Student: How does a small protein grip an exposed strand edge, where backbone groups need hydrogen-bond partners and oily patches lie among histidines and arginines? The target is a Mycobacteriaceae protein with an endonuclease/exonuclease/phosphatase domain.

Target: MQRDELTFATFNIWFSDHHATARYHAIADLLEAHSPDVIALQEVTPPALEVFLARPWIRQHYHRAAATGHAFGRNGLLLLSRLPMSHAVYTHLPRSVGRGLLQASLTVNGRALTICSLHLESGKSASEIRAHQLATVFRTVDTAENAVLCGDFNLRNAEVSRLPETWVDAWPALHPNDEGFTEDTSVNLMLNDSKGKPRKVRFDRILVKGDQWVPADIRLLGTEPISQTTPRVFPSDHFGLLCRVVPAGRAVIADA

Starting minibinder, 86 residues: MSKKTLDEIAEILAEHEKEPKGIRYKVTIKIEDGFLTASLKNLDNPDDVQTYIKDVKEDENTADEVVEFLIDYFGIDKEDIGEVEV

Backbone model:
């Protein structure tokens, strides 16, 4: 298949039952409006999976690979792709139950592209666990010439240097003067009500490896309440990301 | 893909358990939420667990084809599979 661009969305949908059906339908509506080529979801429970897979636009246009249920902990991962996926594999990450890397392969413009949804261990005290998980992630995808990793990395600022320089982190590459917080209590009133204290962190990322594709655009998703009648209910306690990549010889990066 | 297909996969893999040169892998096969999952647990390294995932509405593969994919993708011999669970 020949493509002049690809679009990727990532969204930690929050496994909480707090307005869950309404939130998942709102996430599905947001994703439908953009119709990304690849959708990577995290914190997917079996009930959440049912909501997404029942949507006609997903059933009609997307190939699916899901890792949720007993073998994957309390919640899991989903990959959806408008392009055929091959070799869908979930890698169980070390030192944790229910954290993983879900990968699949696409063929685009005559070359293989590995796509991923991932969810690393949460919590301040889990920095060493995340280091082991990151090592496993990058070792697992090291053989891929071209890859896009999407997901909830849970990395605190001091841990970001653990990301290999061979991967481009799309947000800071395109928005060097914008922090891009995906958990932000000053905007997400639902997160604020849940946390009870200020929080601004960028846990959710889209990383690009290789010489085939480069990031061209990235923006936040889910920064508004799901309804005017529930102004304190947001699609998730995270914002999602929507990223567009273009063939490397085509990208124009505004430098000065 | 159906429970019948899961049973066929389990039977093919189980036929090679009888003479392992060392039990190295345990395979667990299930259908859940519309997906076939085949998990390989490395018994020499319990942190090494990977799960192949297939959408069951894509039923173009036979049990033999799924088994051959698992072997080829993971780079293991059938003789190294010591236990199969359904």
């Amino acid at each position: 298949m020949q493509r002049d661009e690809l679009t990727f969305a990532t969204f930690n949908i929050w496994f909480s039952d707090h307005h869950a059906t309404a939130r998942y339908h709102a996430i599905a509506d947001l994703l439908e409006a953009h119709s990304p080529d690849v959708i990577a979801l995290q914190e997917v429970t079996p009930p959440a999976l049912e909501v997404f897979l029942a949507r006609p636009w997903i059933r009609q246009h997307y190939h699916r690979a899901a890792a949720t249920g007993h073998a994957f902990g309390r919640n899991g991962l989903l990959l959806l792709s408008r392009l055929p996926m091959s070799h869908a594999v979930y890698t169980h990450l070390p030192r944790s139950v229910g954290r993983g890397l879900l990968q699949a392969s696409l063929t685009v413009n005559g070359r293989a592209l590995t796509i991923c949804s991932l969810h690393l261990e949460s919590g301040k005290s889990a920095s060493e666990i995340r280091a082991h998980q990151l090592a496993t992630v990058f070792r697992t995808v090291d053989t891929a010439e071209n890859a896009v990793l999407c997901g909830d990395f849970n990395l605190r600022n001091a841990e970001v240097s653990r990301l290999p320089e061979t991967w481009v982190d799309a947000w800071p590459a395109l928005h060097p003067n914008d922090e891009g917080f995906t958990e932000d209590t000053s905007v997400n009133l639902m997160l604020n009500d849940s946390k009870g204290k200020p929080r601004k962190v960028r846990f959710d990322r889209i990383l690009v490896k290789g010489d085939q594709w480069v990031p061209a655009d990235i923006r936040l998703l889910g920064t508004e309440p799901i309804s005017q009648t529930t102004p304190r209910v947001f699609p998730s306690d995270h914002f999602g990301l929507l990223c567009r990549v273009v063939p490397a010889g085509r990208a124009v990066i505004a430098d000065a | 893909m159906s429970k019948k297909t899961l049973d066929e996969i389990a039977e093919i893999l189980a036929e090679h358990e009888k003479e392992p040169k060392g039990i190295r892998y345990k395979v667990t096969i299930k259908i859940e939420d519309g997906f076939l999952t085949a998990s390989l647990k490395n018994l020499d390294n319990p942190d090494d667990v990977q799960t192949y995932i297939k959408d069951v509405k894509e039923d173009e593969n036979t049990a033999d084809e799924v088994v051959e994919f698992l072997i080829d993708y993971f780079g293991i011999d059938k003789e190294d599979i010591g236990e199969v669970e359904v």

Tutor: The structures and binding changes here are all computed, not measured. The binder's third strand pairs with the target's backbone at Ala88, Tyr90 and His92, while side chains from its sheet and second helix cover the neighbouring surface.

Student: How would affinity compare with Val49→Asn, in that third strand?

Tutor: Predicted affinity is roughly unchanged. Like valine, asparagine rests against target His92 and keeps the backbone hydrogen bond to it. We keep the starting design.

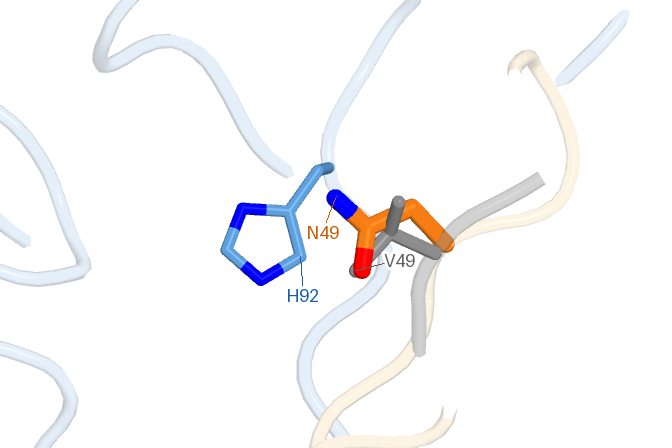
Val49→Asn beside target His92, with the old side chain gray, the new one orange and target residues blue. Dashes in these pictures mark polar contacts in a single prediction; only those that persist from model to model count as bonds in the text.

Student: Give me a call on Ile53→Tyr, further along the strand.

Tutor: Cut; predicted binding worsens. Isoleucine covers target Ala65, Ala66 and Ala67 and pairs with the backbone of Ala88. With tyrosine the binder docks differently, bonding to the backbones of target Ala66 and Tyr90 and touching Ala67 and Phe72. The ring probably cannot fit the original space.

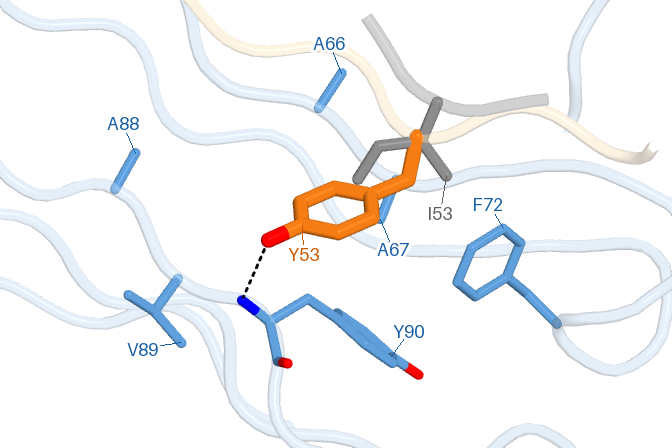
Ile53→Tyr near target Ala66, Ala67, Phe72 and Tyr90, with the old binder superimposed on the new pose.

Student: Is Tyr73→Leu, in the second helix, favourable?

Tutor: No, it is predicted to be unfavourable. Tyrosine lies against target His87 and Val89, whereas the leucine variant has no reliable placement. A broad ring may span those residues better.

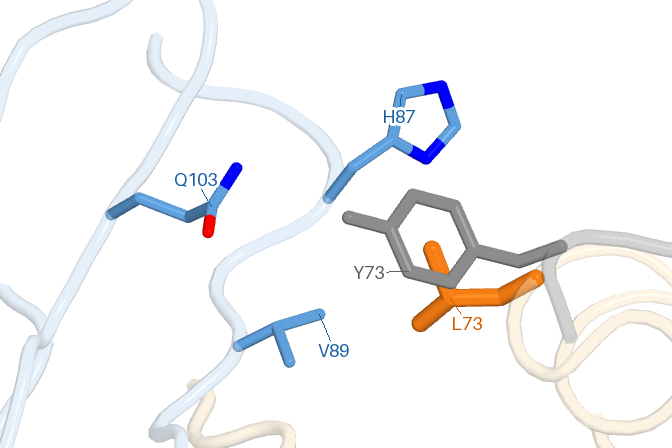
Tyr73→Leu near target His87 and Val89, overlaid on the earlier pose.

Student: How would Gln50→Ser + Ile53→Leu compare, both in the third strand?

Tutor: Expected affinity is far lower. Glutamine touched and hydrogen-bonded to target Thr91, and isoleucine covered the alanines; now the binding arrangement is uncertain. Serine has less reach and leucine branches differently, but either could be responsible.

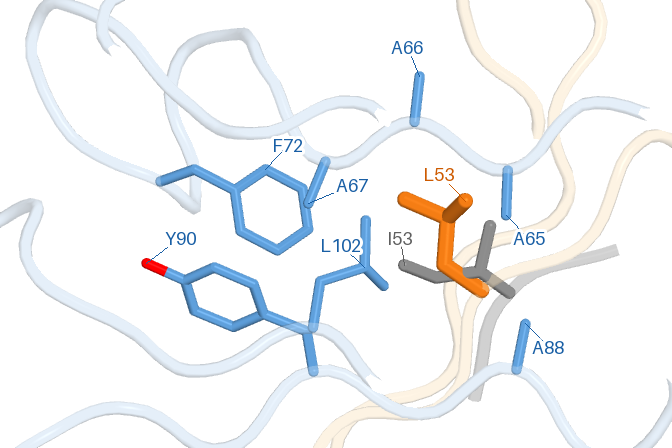
Ile53→Leu near target Ala65, Ala66, Ala67 and Ala88, overlaid on the earlier pose.

Student: Keep or cut Lys30→Ser + Val49→Gln?

Tutor: Keep; modelled binding improves, making this the current lead. Position 30, in the first strand, has no steady target contact either way. Gln49 meets target His92 as valine did, and binder Phe74 loses touch with target Val89. The contacts explain neither the gain nor which replacement supplies it.

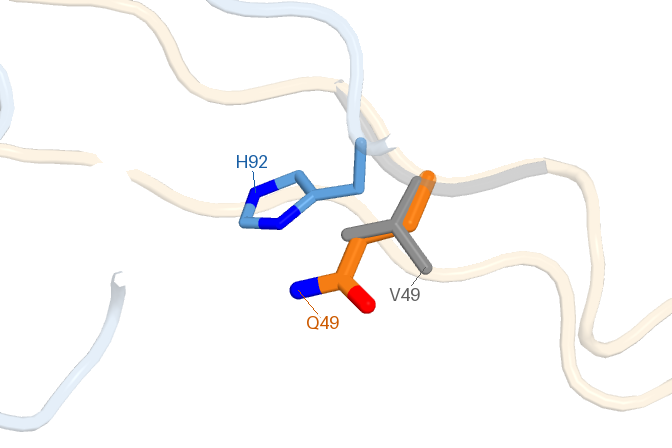
Val49→Gln beside target His92.

Student: Does Gln50→Gly + Ile53→Thr help?

Tutor: No, it is predicted to be very unfavourable, with no dependable docking. Glycine removes the side chain that met target Val89 and Thr91, while threonine puts a hydroxyl where isoleucine faced Ala66 and Ala67. Either could hurt.

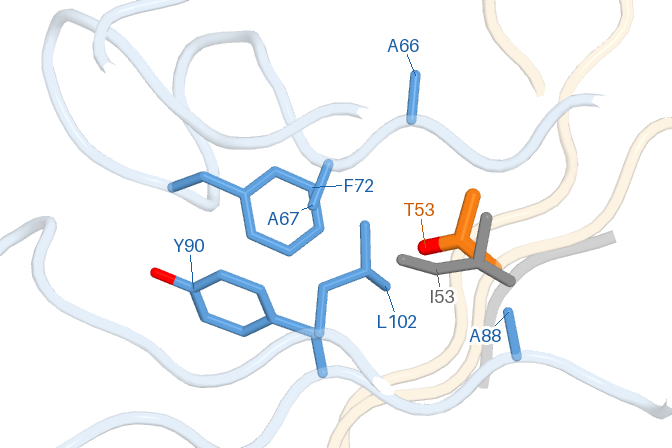
Ile53→Thr near target Ala66, Ala67 and Ala88, overlaid on the earlier pose.

Student: Imagine the current lead with only Gln49→Met.

Tutor: Computed affinity is comparable, so glutamine stays. Methionine preserves the backbone bond and contact with target His92, suggesting that the amide is dispensable. Binder Glu58 and Phe74 gain contact with target His63 and Val89 respectively, without evident benefit.

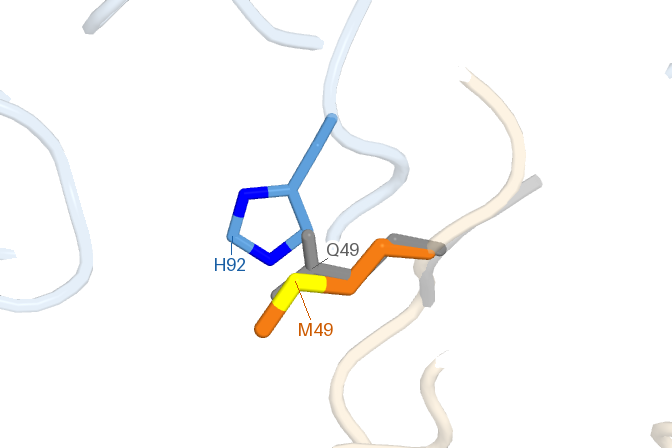
Gln49→Met beside target His92.

Student: Your call on Asp33→Asn, in the loop before the second strand?

Tutor: Keep; predicted binding improves, and this becomes the current lead. Both residues touch target Leu49, but asparagine adds a hydrogen bond to the backbone of target Thr68. An amide can donate such a bond, and losing a charge beside leucine may also help.

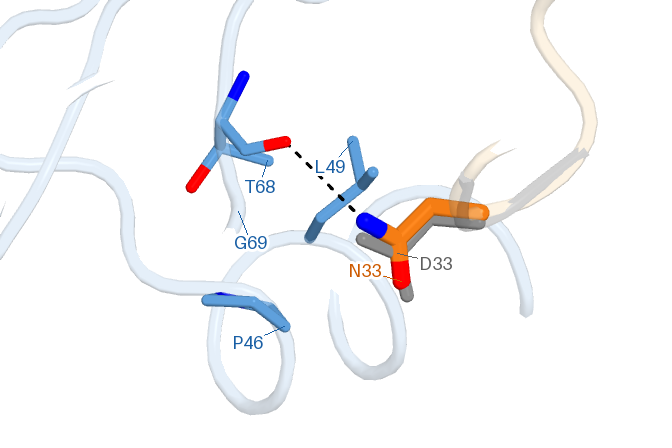
Asp33→Asn near target Pro46, Leu49, Thr68 and Gly69.

Student: Is Phe35→Trp, in the second strand, favourable?

Tutor: No, the prediction is strongly unfavourable. Tryptophan retains phenylalanine's contacts with target Leu53, Arg64, Ala65 and Ala66 and also reaches Leu49. However, binder Asn33 loses target Leu49, and binder Ile53 loses Ala66. The larger ring seems to crowd out its neighbours.

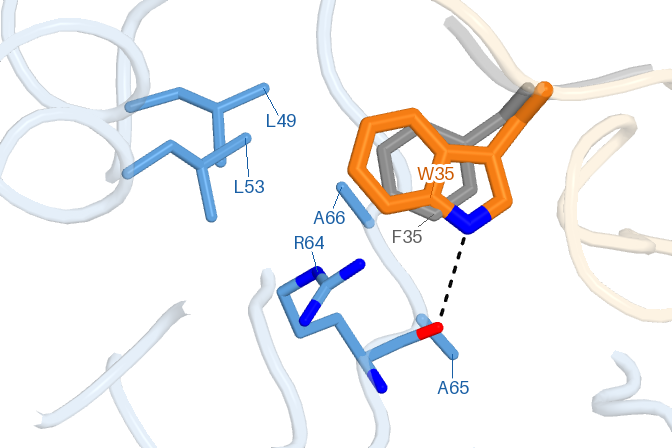
Phe35→Trp among target Leu49, Leu53, Arg64, Ala65 and Ala66.

Student: What happens to affinity with Gln50→Asn + Lys54→Leu?

Tutor: It is predicted to fall sharply. The binder shifts, and position 50 trades target Val89 and Thr91 for contact and a hydrogen bond with Arg64. Position 54, on the same strand and previously without a steady partner, only brushes target Phe72. Their effects cannot be separated.

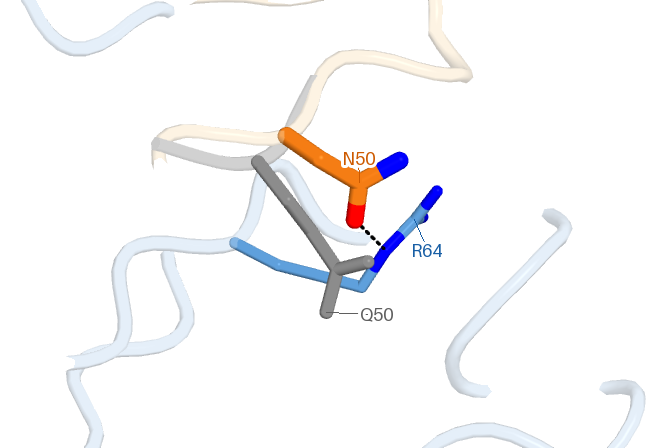
Gln50→Asn beside target Arg64, with the old binder superimposed on the new pose.

Student: Keep or cut Gln50→Phe?

Tutor: Cut; modelled binding is much worse. The binder reorients, taking position 50 from target Val89 and Thr91 to Leu53, Arg64 and Ala66. The new ring may be drawn to the patch that binder Phe35 occupied.

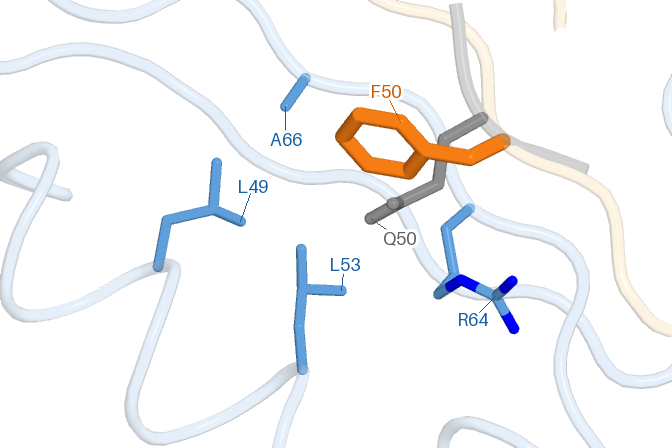
Gln50→Phe near target Leu53, Arg64 and Ala66, with the old binder superimposed on the new pose.

Student: Would Gln49→Arg be a favourable change?

Tutor: No, it is expected to weaken binding. The backbone pairing with target His92 disappears, arginine merely grazes target His63 and Arg64, and binder Asn33 leaves target Leu49. Positive charge may be unwelcome at a site that already carries arginines.

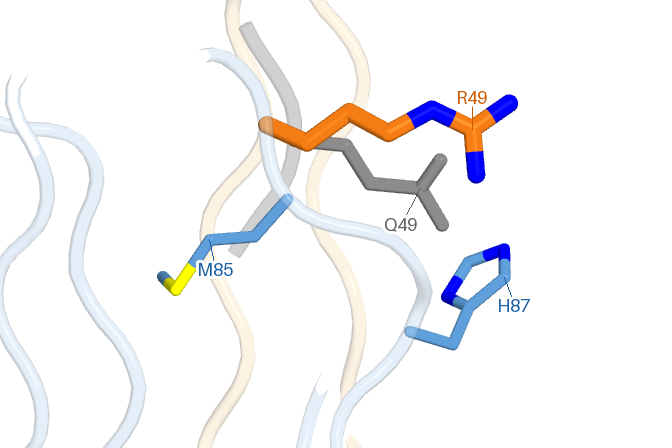
Gln49→Arg with target Met85 and His87, the old binder superimposed on the new pose.

Student: How would the loop replacements Asn33→Ala + Glu58→Asp compare?

Tutor: Predicted affinity is about the same, so the current lead stands. Alanine only skims target Leu49 and Thr68, losing the hydrogen bond, and the shorter aspartate gives up glutamate's bond to target His63. Neither bond looks essential, so shedding charge may be what mattered at position 33.

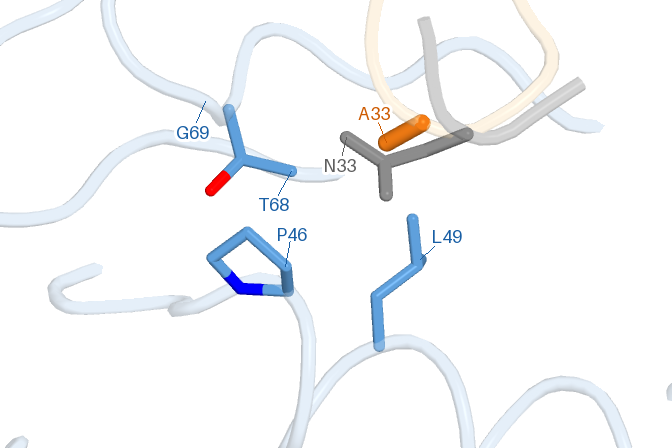
Asn33→Ala near target Pro46, Leu49, Thr68 and Gly69.

Student: What is the call on Phe35→Lys?

Tutor: Cut; computed binding worsens greatly, and no convincing complex emerges. A flexible, positive chain replaces the ring that covered target Leu53, Arg64, Ala65 and Ala66. It probably fills that patch poorly and is repelled by the arginine.

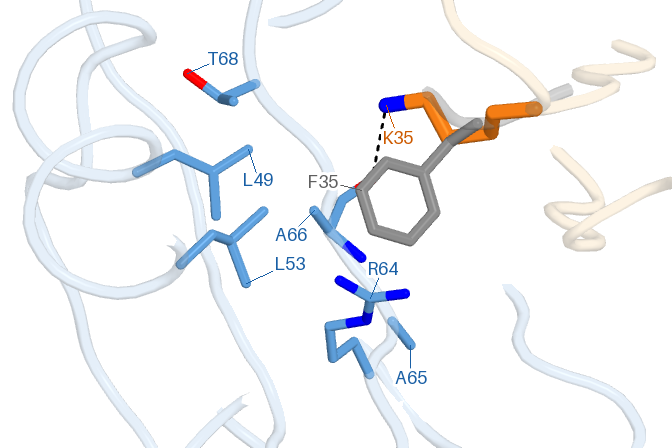
Phe35→Lys near target Leu53, Arg64, Ala65 and Ala66.

Student: Is Phe69→Asn, in the second helix, favourable?

Tutor: Yes, it is predicted to be, and it joins the current lead. Phenylalanine touched target His87; asparagine has no steady partner. Binder Tyr52 now rests against that histidine and hydrogen-bonds to it, perhaps because the ring has made room. Binder Asn33 also moves from target Leu49 to Pro46.

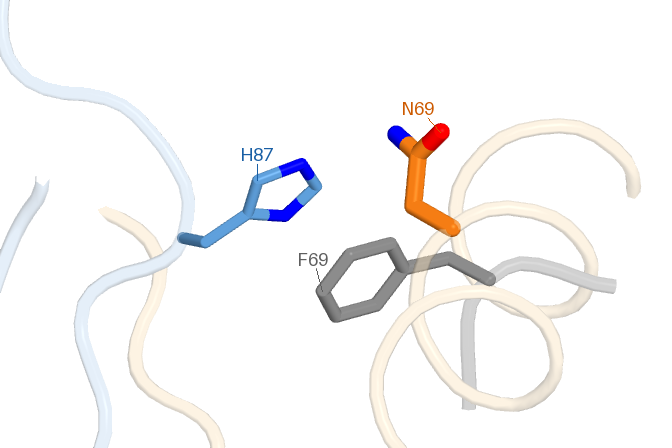
Phe69→Asn near target His87.

Student: Imagine a version differing only by Asn33→Gln + Gln50→Trp.

Tutor: Expected affinity is comparable, so neither is adopted. Gln33 hydrogen-bonds to the backbone of target Pro46 instead of Thr68, and joins binder Phe35 in touching target Leu49. Trp50 keeps target Val89 but loses Thr91. Binder Tyr52 releases target His87 and Val89, while binder Asn69 bonds to His87. Gains may offset losses, but in this combination position 50 can hold a large ring.

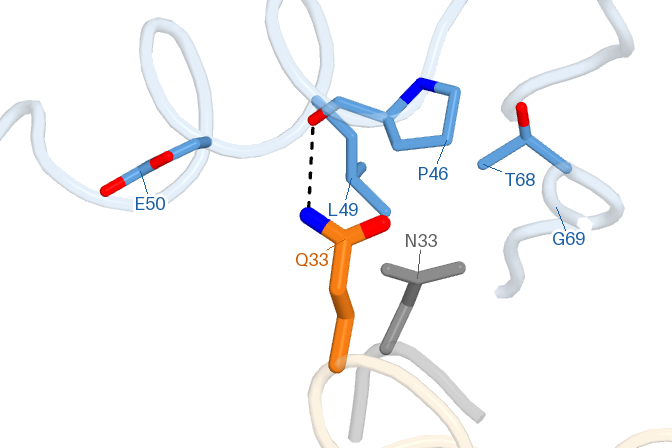
Asn33→Gln near target Pro46, Leu49 and Thr68.

Student: Which design comes out best overall?

Tutor: The one carrying Lys30→Ser + Asp33→Asn + Val49→Gln + Phe69→Asn. It is predicted to bind far better than the start, with a confidently modelled interface.

Final sequence: MSKKTLDEIAEILAEHEKEPKGIRYKVTISIENGFLTASLKNLDNPDDQQTYIKDVKEDENTADEVVENLIDYFGIDKEDIGEVEV

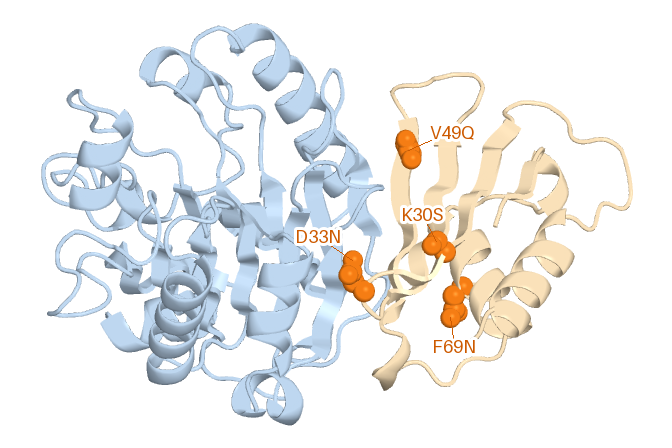
The final complex, with the target pale blue, the binder pale orange and side chains that differ from the start as orange spheres.

Student: So what does this target want from a binder?

Tutor: The predictions favor a strand whose positions 49, 51 and 53 pair with the backbones of target His92, Tyr90 and Ala88. Binder position 49 accepts varied neutral side chains, but avoid arginine. At 53, keep compact, oily isoleucine beside the target's alanines and avoid tyrosine. Glutamine is the safest choice at 50, reaching target Val89 and Thr91. Phenylalanine does badly there, and shorter residues did badly in paired replacements, although tryptophan was tolerated alongside Gln33.

Around that strand, they favor Phe35 on the patch by target Leu53 and Ala66, with neither tryptophan's bulk nor lysine's charge, and the ring of Tyr73 over target His87 and Val89. They prefer a neutral residue to aspartate at binder position 33, and small, polar asparagine to phenylalanine at 69, which may leave binder Tyr52 room to reach the target.